Client: The target is a fibronectin type-III domain-containing protein from Enterococcus.

Its sequence: MSWEESTDNNQVAGYYIYRDGQRVAQTTHTRYTDTGLETNTPYTYTVSAFDASGNVSEKSLPITITTESEDPAPGYEEWNPEKAYVKGDIVTYQGKVYQAKWWNQGEEPGSNEWGAWELIG

The starting nanobody: QVQLQQSGGGLVQAGGSLRLSCAASGRTLNTFAVGWFRQAPGKEREFVGGIIRILNYITYADSVRGRFTISRDDAKATVYLQMNSLKPEDTAVYYCATNSRFSLELGESSMSIWGQGTQVTVSS

In silico complex, binder last:
């Protein structure tokens, strides 16, 4: 009997995210969206993967993106401060798209990092 | 401003094939996470599959795995959804979506830019 299978890094445990050469995040899932950036500004990204054993891959080739002045609004309704929202409801506000994480009414999207609205676009 | 232009779709008999296209204008769509979603009449929109270019990562919903294939053409800033062995249950409006910012997420809630939608109808 012989076992010749390579199992090193077969399962990616997570990613390190670098912006302009600086590590700005790590994630253990494909769950990361870069936020808080200036509009109309180029940013250069690389990523590296790590496995459960702590092995780290080479950084990816760099990719440069330029942020928009405003994100396009999908066909969702504009946030209404008088309307009650439930988990999963989606609104637009100031050119961005938010999804409610739980019941809320009167909470301005983007006013509270830990609030009821998750920026999704 | 980034926009997604969808093409493809239409009416096809069961067992047939269609290819949907999702092209980004003004930016390289292939540097971001691109998801495909569909919504059948009377149902919630559901994930079909997606690609994260910087990671060379592609995944599919179980209901389409083995029948649908996602590919990309970097020169055209276009992502394709090849749909084979189509079933009447695949009838839906199909959407592609991406994030205007750097993102590794394929979930519906992470998407900020959506294509206009393309009807796919599979007759029995």
């Amino acid at each position: 009997m012989s076992w010749e299978e390579s199992t090193d890094n077969n399962q990616v445990a997570g990613y390190y995210i670098y912006r302009d050469g600086q590590r700005v995040a790590q994630t253990t899932h494909t769950r990361y969206t870069d936020t808080g950036l200036e509009t109309n500004t180029p940013y250069t990204y690389t990523v590296s993967a790590f496995d459960a054993s702590g092995n780290v891959s080479e950084k990816s080739l760099p990719i440069t993106i330029t942020t928009e002045s405003e994100d396009p609004a999908p066909g969702y309704e504009e946030w209404n401060p008088e309307k009650a929202y439930v988990k999963g409801d989606i609104v637009t506000y100031q050119g961005k798209v938010y999804q409610a994480k739980w019941w809320n009414q009167g909470e301005e999207p983007g006013s509270n990092e830990w609030g009821a609205w998750e920026l999704i676009g | 401003q980034v926009q997604l232009q969808q093409s493809g779709g239409g009416l096809v008999q069961a067992g047939g094939s269609l290819r949907l296209s999702c092209a980004a204008s003004g930016r390289t769509l292939n540097t971001f996470a691109v998801g495909w979603f569909r919504q059948a009449p009377g149902k919630e929109r559901e994930f079909v599959g997606g690609i994260i270019r910087i990671l060379n990562y592609i995944t599919y919903a179980d209901s389409v795995r083995g029948r649908f294939t996602i590919s990309r053409d970097d020169a055209k800033a276009t992502v394709y959804l090849q749909m084979n062995s189509l079933k009447p249950e695949d009838t839906a409006v199909y959407y592609c979506a991406t994030n205007s910012r750097f993102s590794l997420e394929l979930g519906e809630s992470s998407m900020s830019i959506w294509g206009q939608g393309t009807q796919v109808t599979v007759s029995s």

Consultant: Every structure and outcome here is a computational prediction, not an assay result.

Client: Numbering each chain sequentially, and taking the starting nanobody as the reference, what does F102Q/S103I/S109R do?

Consultant: Predicted affinity is lower. In the reference's CDR3, Phe102 rests against target Ile17, Tyr32 and Tyr45 and shares a backbone hydrogen bond with target Asp34. Ser103 hydrogen-bonds to target Tyr32 and Thr33, while Ser109 has no steady partner. The variant has no reliable pose, so losing the ring and the Ser103 hydroxyl is only a plausible cause.

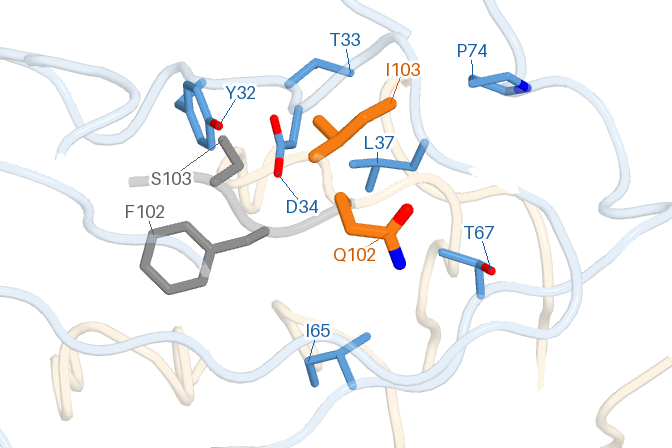
F102Q/S103I near target Tyr32, Thr33 and Asp34, with old side chains gray, new ones orange and target residues blue. Dashes in these pictures mark polar contacts in a single prediction; the text goes by what most predictions agree on, which may be fewer bonds.

Client: What about F32L/R101K?

Consultant: It comes out ahead in the prediction and becomes the reference. In CDR1, Leu32 touches target Ile65, as phenylalanine does. In CDR3, Lys101 keeps arginine's contact with target Thr33 and adds a salt bridge to target Asp71. The pose shifts, and binder Ser100 trades its Asp71 hydrogen bond for contact with target Glu68. The charge pairing may help, but neither replacement is tested alone.

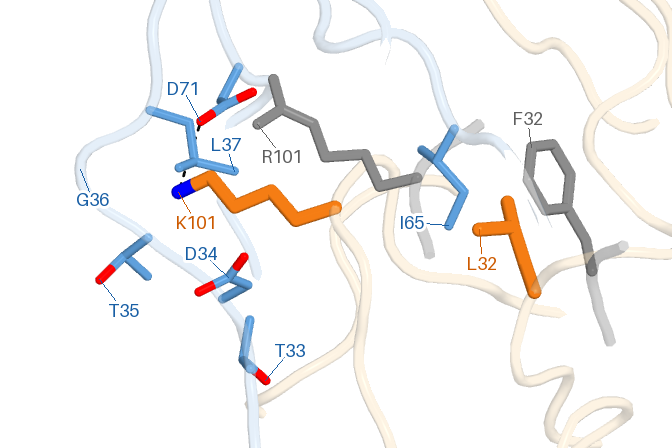
F32L/R101K beside target Thr33, Ile65 and Asp71.

Client: And L104A/E108L?

Consultant: It is expected to reduce affinity sharply, and no dependable pose emerges. Binder Leu104 lies against target Ile17, Thr30 and Tyr32, pairing its backbone with Tyr32, whereas Glu108 has no lasting contact. Alanine is probably too short to cover that surface.

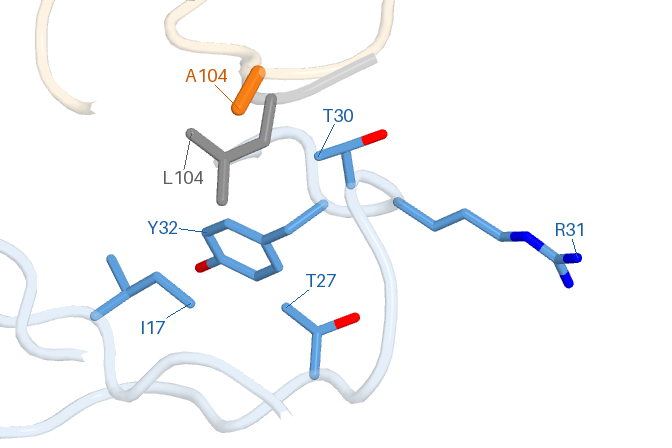
L104A overlaid on the reference pose, near target Ile17, Thr30 and Tyr32.

Client: How does Y57R/L104A/S109D fare?

Consultant: Predicted affinity is much lower, again without a trustworthy pose. Besides Leu104, it replaces CDR2's Tyr57, which touches target Thr30, and the unengaged Ser109. Two large setbacks share L104A, which casts suspicion on it without isolating it.

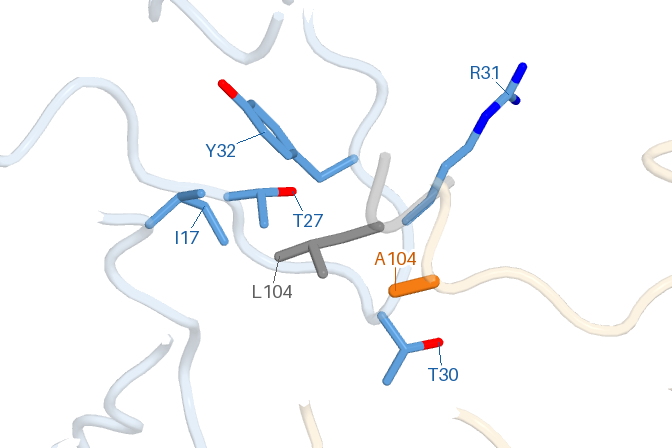
L104A among target Ile17, Thr30, Arg31 and Tyr32.

Client: What happens with F102N/L104F?

Consultant: The pair is predicted to impair binding. Both backbone hydrogen bonds survive in a shifted pose, and Phe104 adds contact with target Arg31. Asn102 hydrogen-bonds to target Tyr45 but leaves target Ile17 and Tyr32, while binder Lys101 and Glu105 lose interactions with target Thr33. A small amide may be a poor substitute for a ring on this largely nonpolar patch.

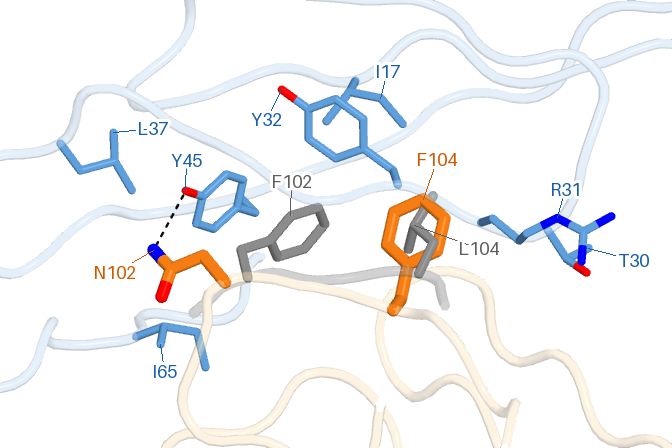
F102N/L104F with target Ile17, Arg31, Tyr32 and Tyr45.

Client: What of L32V/Y57H/S112Y?

Consultant: Predicted affinity is higher, so all three carry forward. As the pose adjusts, Val32 reaches target Ile63 as well as Ile65. In CDR3, Tyr112 meets target Pro72, where serine has no steady contact; aromatic rings often sit well against proline. His57 gives up tyrosine's contact with target Thr30, a loss the added packing may outweigh.

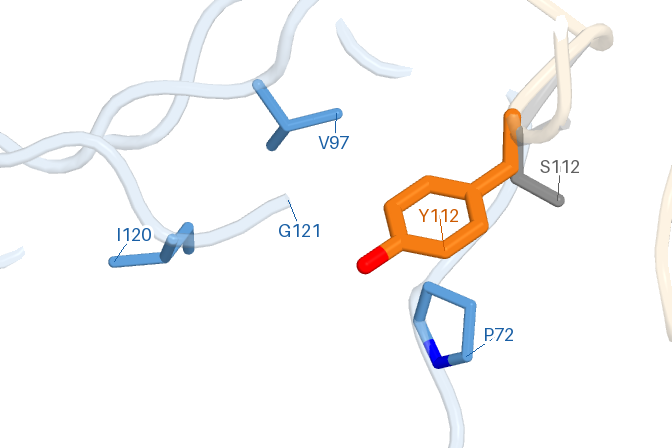
S112Y near target Pro72 and Val97, with the previous binder overlaid on the new pose.

Client: And R53Y/I54Q, in CDR2?

Consultant: This variant falls behind in the prediction. Tyr53 loses arginine's contact with target Ile63. Ile54 covers the target's strand residues Tyr45, Thr46, Val47 and Ile63; in the altered pose, Gln54 keeps only Ile63 of these and hydrogen-bonds to target Ser60 and Leu61. Those polar bonds apparently do not repay the lost packing.

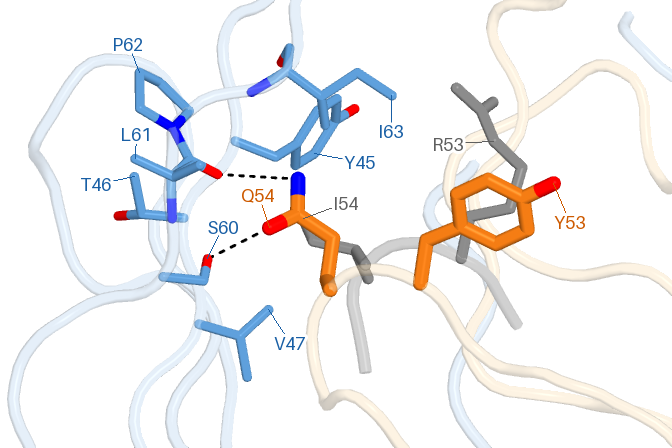
R53Y/I54Q beside target Val47, Ser60, Leu61 and Ile63.

Client: What does F102H/S109G do?

Consultant: It is predicted to be very harmful, and the binder cannot be placed with confidence. Histidine is smaller and more polar than Phe102, so it may suit target Ile17, Tyr32 and Tyr45 poorly. Gly109 removes no steady contact but could loosen the loop.

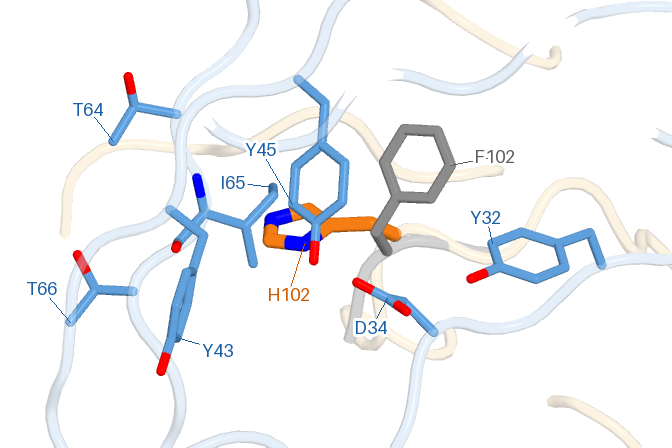
F102H overlaid on the reference pose, near target Tyr32, Asp34 and Tyr45.

Client: How about L55F/Y112H?

Consultant: Affinity is expected to drop. Phe55 touches target Tyr15 and Val47 just as leucine does, so its bulk finds no new partner. His112 lacks tyrosine's contact with target Pro72. Elsewhere, binder Leu104 comes off target Ile17, and Lys101 sits less closely against target Asp71.

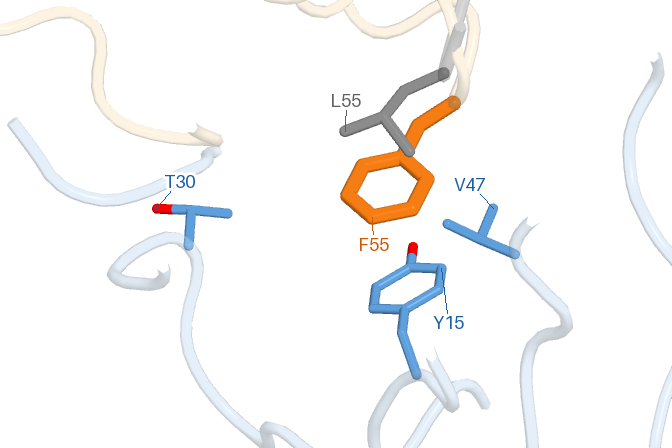
L55F with target Tyr15, Thr30 and Val47.

Client: And N30T/N99R/F102R?

Consultant: It comes out far behind in the prediction, with no reliable pose. In the reference, Asn30 touches target Ile63 and Asn99 only grazes target Thr33. Putting a charge on Phe102's nonpolar patch is a likely cost, though the other replacements may contribute.

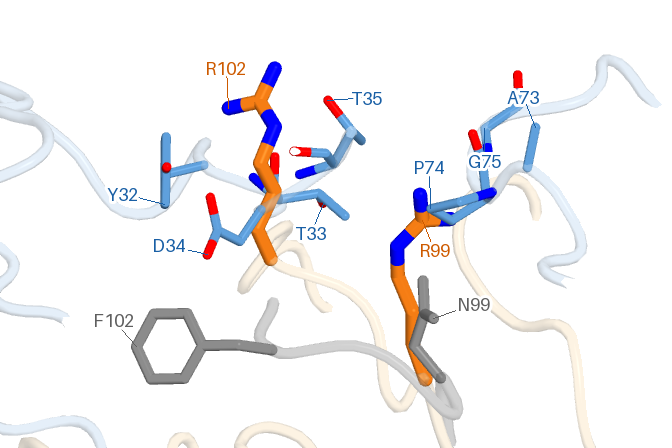
N99R/F102R overlaid on the reference pose, near target Tyr32, Thr33 and Asp34.

Client: What about F102M/S103G?

Consultant: It is predicted to impair binding severely, leaving the pose uncertain. Methionine is hydrophobic but lacks Phe102's flat ring, and glycine removes the Ser103 side chain that sits against target Thr33. Shape and loop stiffness may both matter.

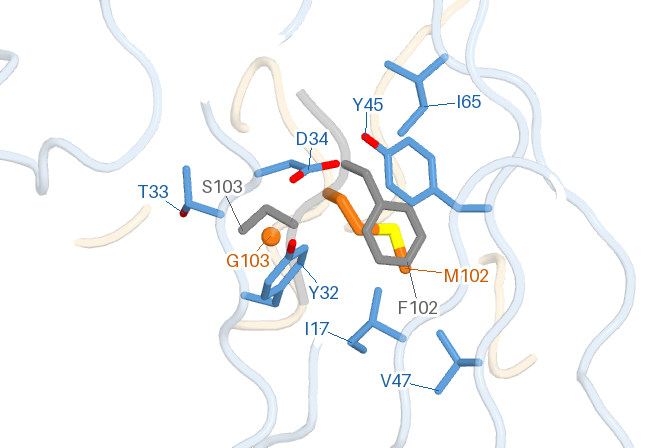
F102M/S103G beside target Ile17, Tyr32, Thr33 and Tyr45.

Client: How does S103R/Y112L compare?

Consultant: Its predicted affinity is lower. Arg103 retains serine's hydrogen bond and packing with target Thr33, and Leu112 touches target Ala73 instead of Pro72. Binder Asn30 and Val32 both lose target Ile63. These contacts do not single out either replacement.

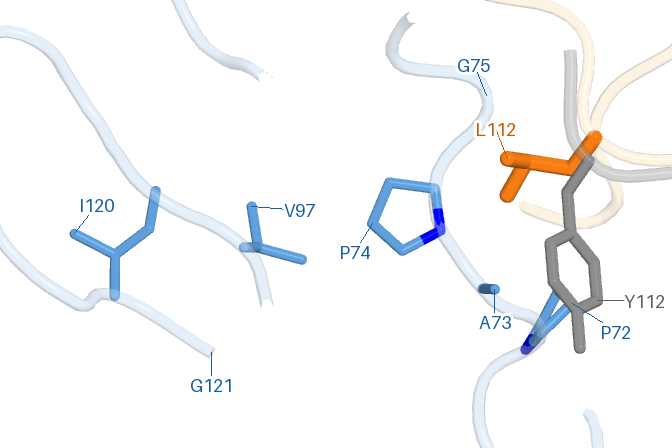
Y112L near target Pro72 and Ala73.

Client: And F102L/L104F/Y112T?

Consultant: A large loss of affinity is expected, and no pose is dependable. The variant removes the rings facing target Tyr45 and Pro72 and enlarges binder residue 104. The earlier L104F variant keeps a pose, so that replacement alone probably does not explain this.

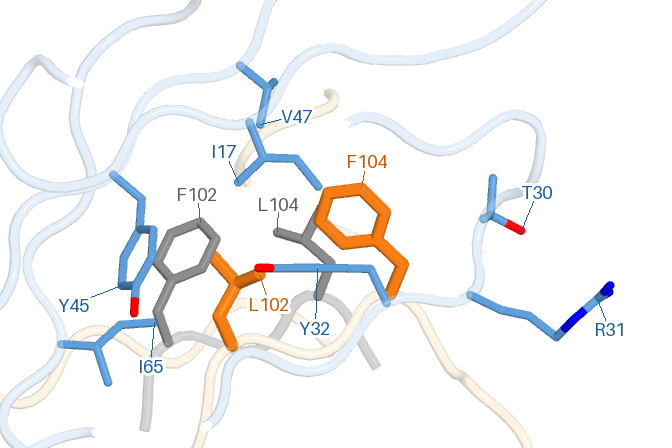
F102L/L104F among target Ile17, Thr30, Tyr32 and Tyr45.

Client: What does I52K/S109Y do?

Consultant: It is predicted to improve binding and becomes the reference. Where Ile52 simply touches target Thr30, Lys52 hydrogen-bonds to its side chain and backbone. Tyr109 reaches target Tyr76, Ile90 and Ile120, a hydrophobic surface that serine leaves unused. Binder Glu105 also gains a salt bridge to target Arg31, although Val32, Lys101 and Leu104 each lose some packing. Either replacement could supply the benefit.

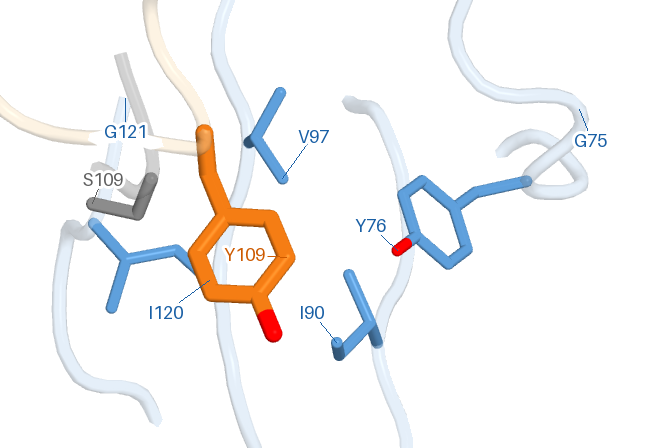
S109Y with target Tyr76, Ile90 and Ile120.

Client: What about S110Y/Y112S?

Consultant: This is expected to enhance affinity, and both replacements are kept. Ser110 only brushes target Ile120 and Gly121, whereas the longer Tyr110 hydrogen-bonds to target Arg31. Tyr112, by now against target Ala73 and Val97, reverts to a serine that skims Pro72. Binder Val2 and Arg27 lose hydrogen bonds to target Glu68 and Asn40, respectively. The new bond may compensate, but the contacts do not fully explain the gain.

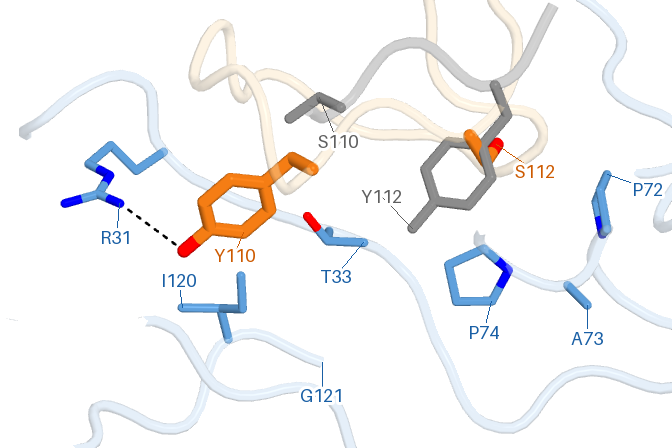
S110Y/Y112S near target Arg31, Pro72 and Ile120.

Client: And V32F/I54G/L55V?

Consultant: Predicted affinity is far lower, with no convincing pose. Glycine strips away Ile54's packing on target Tyr45, Thr46, Val47 and Ile63, and valine shortens Leu55, which touches target Tyr15, Thr30 and Val47. Phenylalanine at binder position 32 meets target Ile65 in the starting design, as valine does now, so the CDR2 replacements seem the likelier cause.

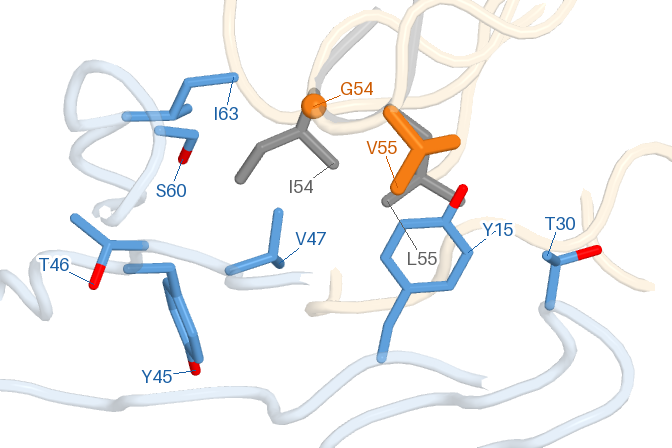
I54G/L55V overlaid on the reference pose, near target Tyr15, Val47 and Ile63.

Client: Which design is best overall?

Consultant: The one carrying F32V/I52K/Y57H/R101K/S109Y/S110Y relative to the start. Its predicted affinity is far higher than the starting nanobody's, and its modelled interface is moderately confident.

Its sequence: QVQLQQSGGGLVQAGGSLRLSCAASGRTLNTVAVGWFRQAPGKEREFVGGIKRILNHITYADSVRGRFTISRDDAKATVYLQMNSLKPEDTAVYYCATNSKFSLELGEYYMSIWGQGTQVTVSS

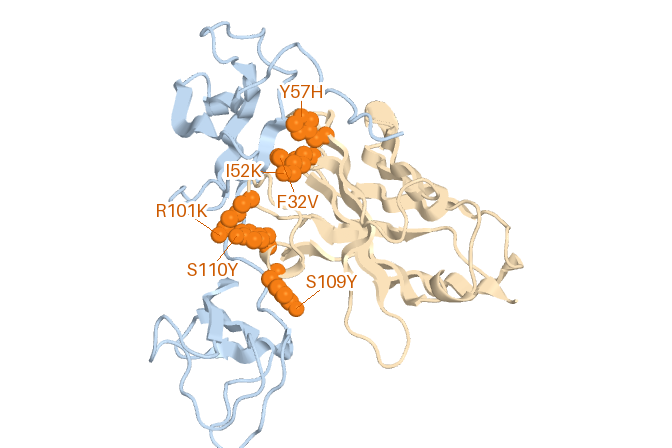
The final complex, with the target pale blue, the binder pale orange and side chains that differ from the start as orange spheres.

Client: What does this target want from a binder?

Consultant: The predictions favor a CDR3 whose backbone pairs with target Tyr32 and Asp34, with Phe102 against target Ile17, Tyr32 and Tyr45, Ser103 bonding to target Thr33, and Leu104 on target Thr30. Around that core they favor complementary charges, Lys101 for target Asp71 and Glu105 for target Arg31, plus tyrosines at binder positions 109 and 110 to reach target Ile90 and Arg31. Tyr112 appears dispensable in that setting.

In CDR2 they favor a hydrogen-bond donor at 52 for target Thr30, and aliphatic Ile54 and Leu55 around target Val47. In CDR1, a compact hydrophobic residue at 32 suits target Ile65.

They argue against shrinking binder residues 54 and 55, making 54 polar, or disturbing 102 to 104. Every variant replacing Phe102 falls behind, even with another hydrophobic side chain. Because the replacements come in combinations, each of these preferences remains an inference.